The starting design was a helical minibinder of 92 residues, set against the antitoxin VapB40 from Mycobacterium tuberculosis.

The target sequence: MRTTIDVAGRLVIPKRIRERLGLRGNDQVEITERDGRIEIEPAPTGVELVREGSVLVARPERPLPPLTDEIVRETLDRTRR

The starting design: SIGDRAEEWLRRNPGDDREAVVAAIFVLVRLGAPRALEEILEAAESGRLKEALEAANAFANGLYQAWPDATPLAQEFIEDLLRDFREGLRRQ

Here is the predicted structure of the unmutated complex.
């Protein structure tokens, strides 16, 4: 996938990639340079562990996108083949 | 990538609970939950399976609660993961 960087150093992360990573407007990212590559990843999200009755539950500080049937089917194909 | 590492680890370490841990990792990659995934996989790769199962189980419970209106397929998938985690933890 090819895109351009403008003279001010701005670039557009493609929507498909943003959706795959759960990135929304004003979300923070970490940008690093390594071996001539730019690496961009979502900023680390705090996760709160909350006890609800006898069960420990992980709650991310940022809402996650919905778990779709497509994601489920892809996961089953990769793990149960 | 984290997905590739998880596949390789699972190839070397088969088992229903290990499959469930890797399934949770794949889901969290697709949902964009980045740093907790590395901790889960590192625990598994270092032989700390109980820690990996506990963390994966906590995330699966969070997913189960976040989508009470999930499709039947997604709901069954999460319930299967929780069952496998419970059985795996009982053996630890």
């Amino acid at each position: 996938m090819r895109t351009t960087i403008d003279v001010a150093g701005r670039l557009v992360i493609p929507k498909r990639i943003r959706e795959r990573l759960g990135l929304r407007g004003n979300d923070q990212v970490e940008i690093t340079e390594r071996d001539g590559r730019i690496e961009i990843e979502p900023a680390p999200t705090g996760v709160e562990l909350v006890r609800e009755g006898s069960v420990l539950v992980a709650r991310p500080e940022r809402p996650l996108p919905p778990l779709t049937d497509e994601i489920v089917r892809e996961t089953l194909d990769r793990t149960r083949r | 990538s984290i997905g590739d590492r998880a596949e390789e680890w699972l190839r070397r370490n088969p088992g229903d609970d290990r499959e469930a841990v890797v399934a949770a990792i794949f889901v969290l990659v697709r949902l964009g939950a980045p740093r907790a995934l590395e901790e889960i996989l590192e625990a598994a790769e270092s032989g700390r399976l109980k820690e990996a199962l506990e963390a994966a189980n906590a995330f699966a419970n969070g997913l189960y609660q976040a989508w009470p209106d999930a499709t039947p397929l997604a709901q069954e998938f999460i319930e299967d993961l929780l069952r496998d985690f419970r059985e795996g933890l009982r053996r630890q």

Every structure and outcome here was computed rather than measured, with effects judged by comparing predicted interfaces.

The binder's second and fifth helices lay against a target helix spanning Asp69 to Thr79, while its fourth helix met a target strand around Leu56 to Ala58. Between them, binder Leu31 and Trp67 rested on the target loop around Pro65. Each variant added replacements to the best design so far, the parent sequence.

We began with E7Y and D84Y. Binder Glu7 had formed a salt bridge with target Arg78, while Asp84 had no regular partner. Predicted binding was about unchanged, and the parent sequence stayed. The variant could not be placed reliably, so contacts offered no explanation.

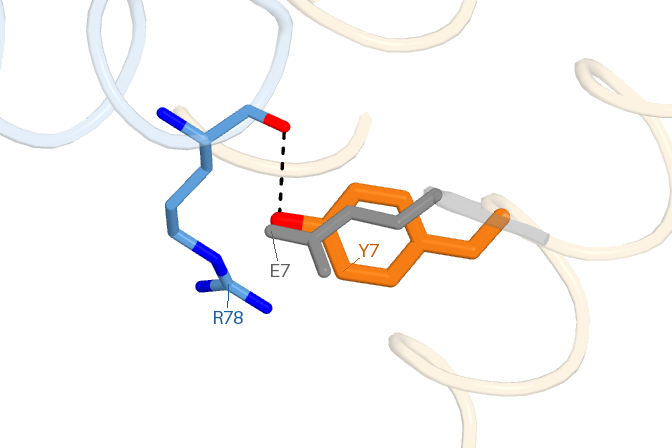
E7Y is shown beside target Arg78, with the old side chain gray, the new one orange and the target's residues blue. Each close-up shows one of several predicted models, with close polar atoms joined by dashes; the text counts only contacts that most of the models share.

R35Y replaced an arginine that paired with target Glu41 and leaned on Pro44. It was predicted to be harmless, but was not kept. The tyrosine lay against target Thr45 and Val47, perhaps trading a charge pair for packing of similar worth.

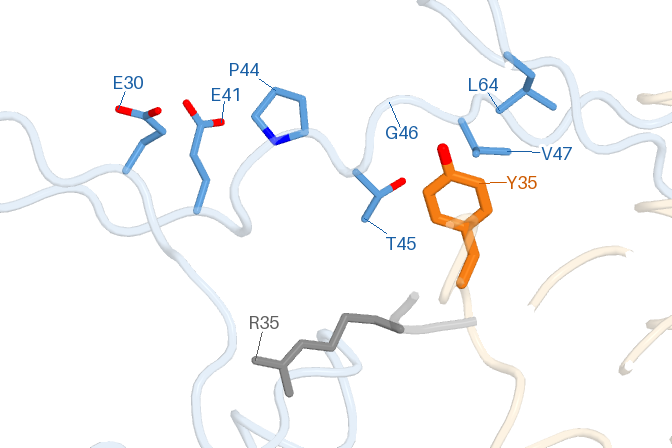
R35Y is shown with target residues including Glu41, Pro44, Thr45 and Val47.

R30K and W67Y came together. Binder Arg30 had touched target Ile71 and paired with Glu74, and binder Trp67 had covered target Pro65 and Pro66. This variant was predicted to bind better and became the parent sequence. The lysine kept the arginine's partners. The tyrosine kept the prolines, reached target Leu67 and hydrogen-bonded to the backbone of Pro65. That bond was a plausible source of the gain, though neither replacement was tried alone.

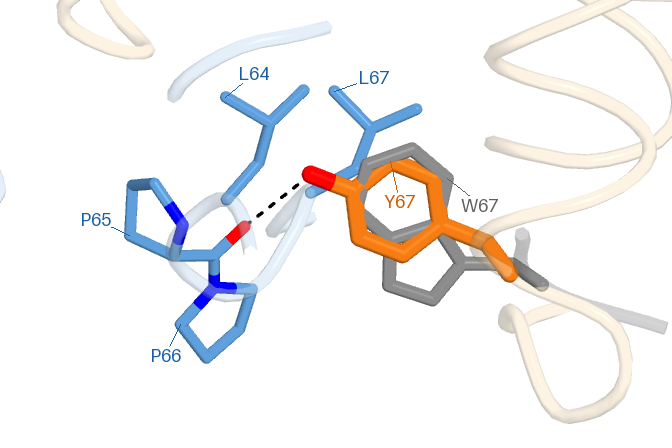
W67Y is shown against target Leu64, Pro65, Pro66 and Leu67.

K30Y then replaced that lysine beside target Ile71 and Glu74. The change was expected to hurt. Tyrosine still touched Ile71 and also met target Arg24, but the salt bridge to Glu74 was gone, suggesting that a positive charge suited this spot better than a ring.

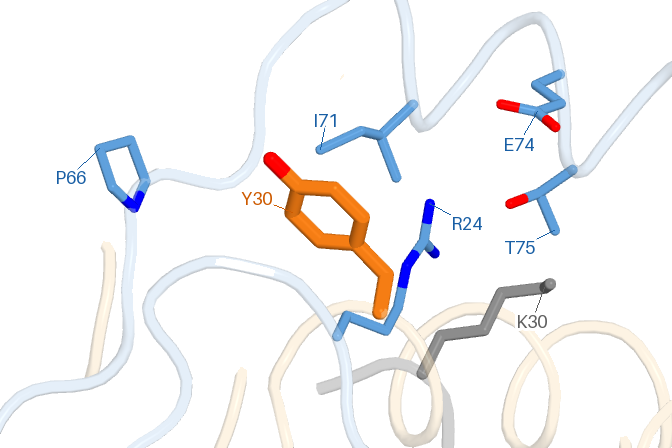
K30Y is shown with target residues including Arg24, Ile71 and Glu74.

Next came N61K and T71H. Binder Asn61 had touched target Val55 and Val57 and hydrogen-bonded to the Leu56 backbone, while binder Thr71 had bonded to target Asp69. The pair was predicted to diminish binding sharply, and no dependable pose emerged. Larger side chains may have disrupted these close polar contacts, but the blame could not be divided.

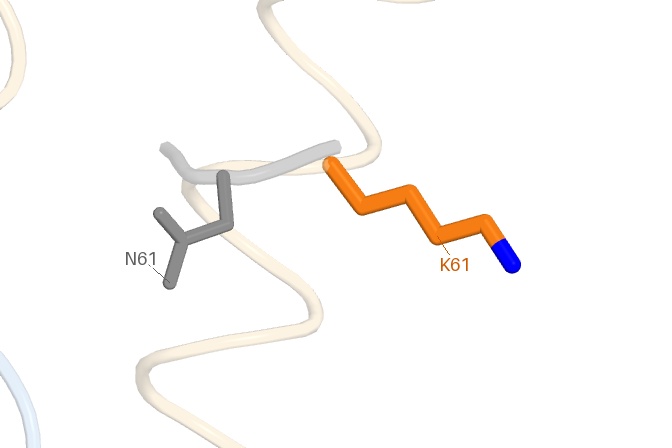
N61K is shown with the old binder laid onto the new pose and no target residue near enough to draw.

L31F enlarged a leucine that sat against target Pro65 and Leu67. The variant was predicted to bind worse. Phenylalanine kept those neighbours, added target Leu64 and bonded through its backbone to target Arg62, but binder Tyr67 lost its hydrogen bond to Pro65. The ring may have crowded the loop, so touching more did not mean fitting better.

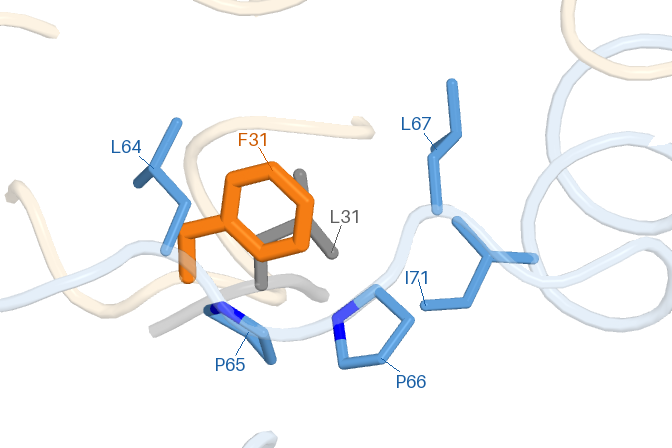
L31F is shown beside target Leu64 through Leu67 and Ile71.

A55I changed a fourth-helix alanine that had no lasting contact with the target. It was predicted to boost binding and was carried forward. Isoleucine made no lasting contact either, so the interface did not explain the gain. It may have firmed up the binder's own packing.

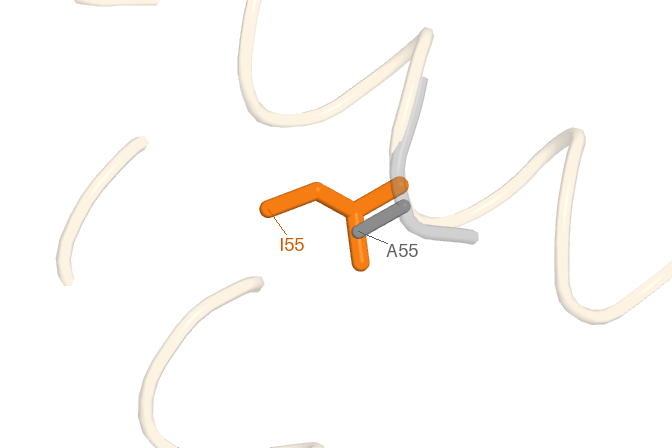
A55I is shown with no target residue close enough to draw.

A36M and A66M also replaced alanines without regular target partners. Together they were predicted to be harmful. Binder Met36 reached target Val47 and Ala58, while Met66 only grazed the target loop. Binder Phe26 lost target Thr79, and binder Leu31 lost target Leu67, hinting that the added bulk shifted the fit.

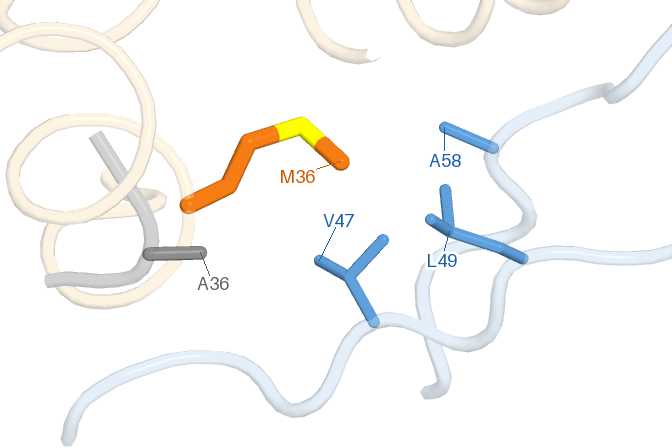
A36M is shown near target Val47, Leu49 and Ala58.

Another variant combined V22S, F26I and R35E. Binder Val22 had touched target Thr79, Phe26 had spanned target Thr75, Arg78 and Thr79, and Arg35 had rested on target Pro44. The combination was expected to help slightly, and it became the parent sequence. Ile26 kept Thr75 and Arg78, while Ser22 and Glu35 only brushed their old partners. Binder Leu10 and Ala23 now met Thr79, so smaller side chains may have let the helices settle differently. No single replacement could be credited.

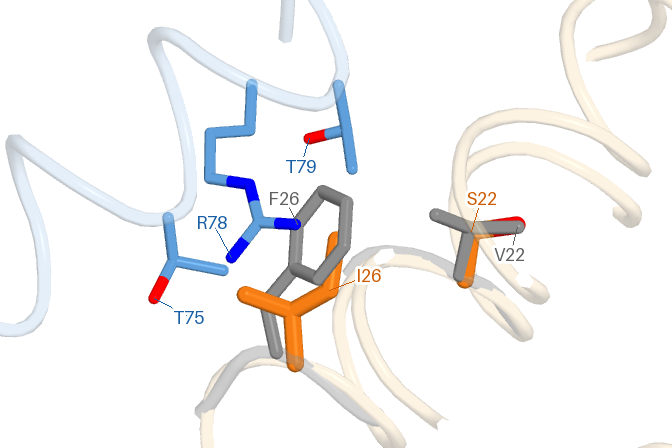
F26I and V22S are shown against target Thr75, Arg78 and Thr79.

P34N, G62L and Y67K followed. Binder Pro34 had skimmed target Pro44 and Thr45, Gly62 had skimmed target Val57 and Ala58, and Tyr67 had lain along the target loop, bonded to Pro65. This variant was predicted to bind far worse, and its placement was uncertain. Losing the ring, crowding the strand or loosening a binder loop could each have contributed.

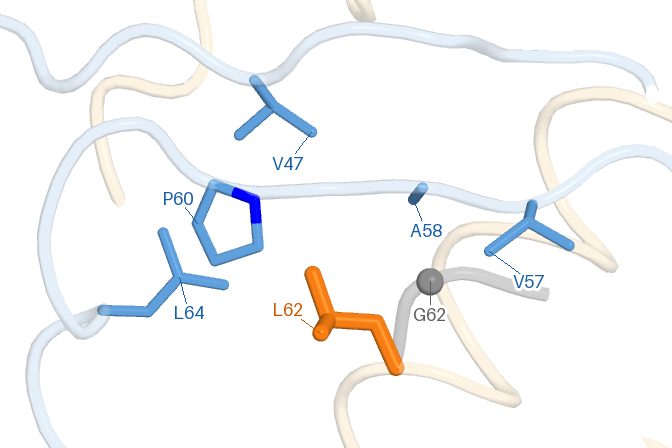
G62L is shown with target residues including Val47, Val57 and Ala58.

S22A and E39R changed a serine that lightly touched target Thr79 and a glutamate with no consistent partner. They were predicted to be neutral and were not kept. Alanine grazed Thr79 and arginine grazed target Leu49, probably too lightly to matter.

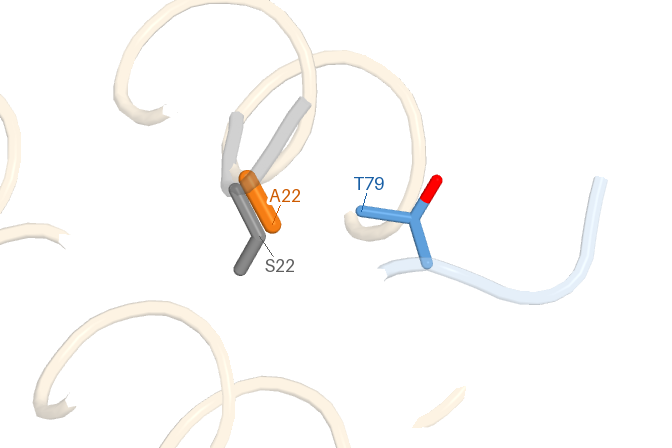
S22A is shown beside target Thr79.

Then came Q65W and D80E. Binder Gln65 had hydrogen-bonded to target Glu52 and Arg59, while Asp80 had no stable contact. The pair was predicted to diminish binding. Tryptophan gave up those bonds and scarcely reached target Val57. The new glutamate formed a salt bridge with target Arg80, which apparently did not make up the loss.

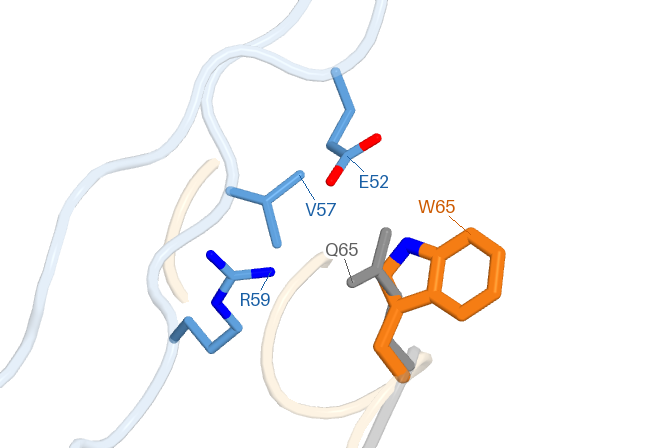
Q65W is shown with target Glu52, Val57 and Arg59.

I26T, F59V and N61I involved both the target's helix and its strands. Binder Ile26 had touched target Thr75 and Arg78, Phe59 had covered target Val47 and Ala58, and Asn61 had met target Val57 and bonded to the Leu56 backbone. The set was predicted to be very harmful. No reliable arrangement was found, though reduced nonpolar packing and the loss of the asparagine's amide were plausible causes.

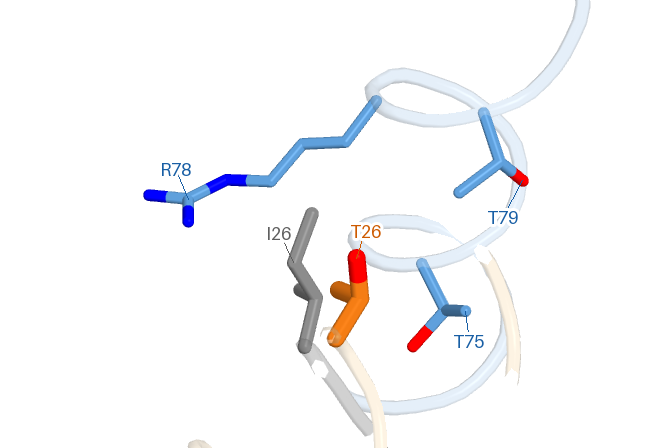
I26T is shown near target Thr75, Arg78 and Thr79.

G3I, K30Q and T71S were also combined. The backbone of binder Gly3 had bonded to target Arg78, Lys30 had touched target Ile71 and paired with Glu74, and Thr71 had both nestled against and bonded to target Asp69. These replacements were expected to hurt badly. Isoleucine only grazed target Glu41, glutamine swapped the salt bridge for hydrogen bonds to Glu74 and Arg78, and serine kept its bond but lost the packing. Binder Asp4 also left target Arg78 for Arg34, suggesting that the first helix sat differently. The individual effects could not be separated.

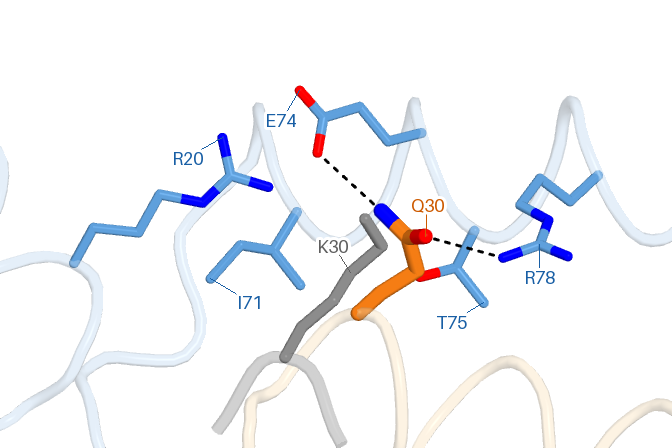
K30Q is shown with target residues including Glu74, Thr75 and Arg78.

A58V was paired with Y67M. Binder Ala58 had sat against target Leu56 and Val57, bonded backbone to backbone with the target's own Ala58. Binder Tyr67 had touched target Leu64, Pro66 and Leu67 and bonded to Pro65. The variant was predicted to bind much worse, with no trustworthy pose. Branched valine may have been too bulky so near the strand, and methionine lacked the tyrosine's ring and hydroxyl.

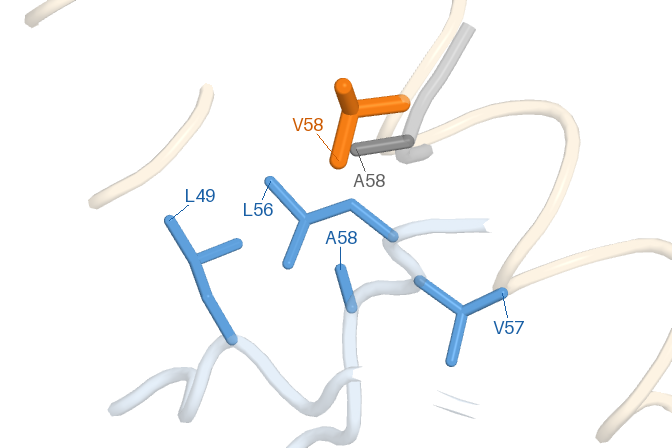
A58V is shown with target Leu49, Leu56, Val57 and Ala58.

The best design overall carried V22S, F26I, R30K, R35E, A55I and W67Y. It was predicted to bind far better than the start, though its modelled interface was only moderately certain.

Its sequence: SIGDRAEEWLRRNPGDDREAVSAAIIVLVKLGAPEALEEILEAAESGRLKEALEIANAFANGLYQAYPDATPLAQEFIEDLLRDFREGLRRQ

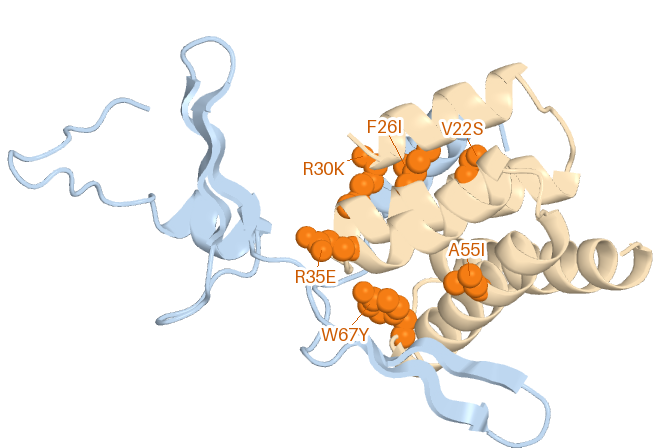
The whole final complex is shown with the target pale blue, the binder pale orange and the side chains that differ from the start as orange spheres.

So what did this target want from a binder? Along its helix, the predictions favored a positive charge at binder position 30 facing target Glu74, amid nonpolar packing from binder Ile26, Leu73 and Phe77, with acidic Asp4 and Glu7 facing target Arg78. At its loop, they favored leucine at binder position 31 and, probably, a hydrogen-bonding tyrosine at 67. Away from direct contact, they favored isoleucine over alanine at 55.

On the less direct evidence of combined replacements, they favored keeping the binder's small Ala58, aromatic Phe59 and polar Asn61 and Gln65 along the target's strands, and its Thr71 beside target Asp69. They weighed against rings at binder positions 30 and 31, against extra bulk where the fit was already close, and against giving up well-placed hydrogen bonds for larger side chains.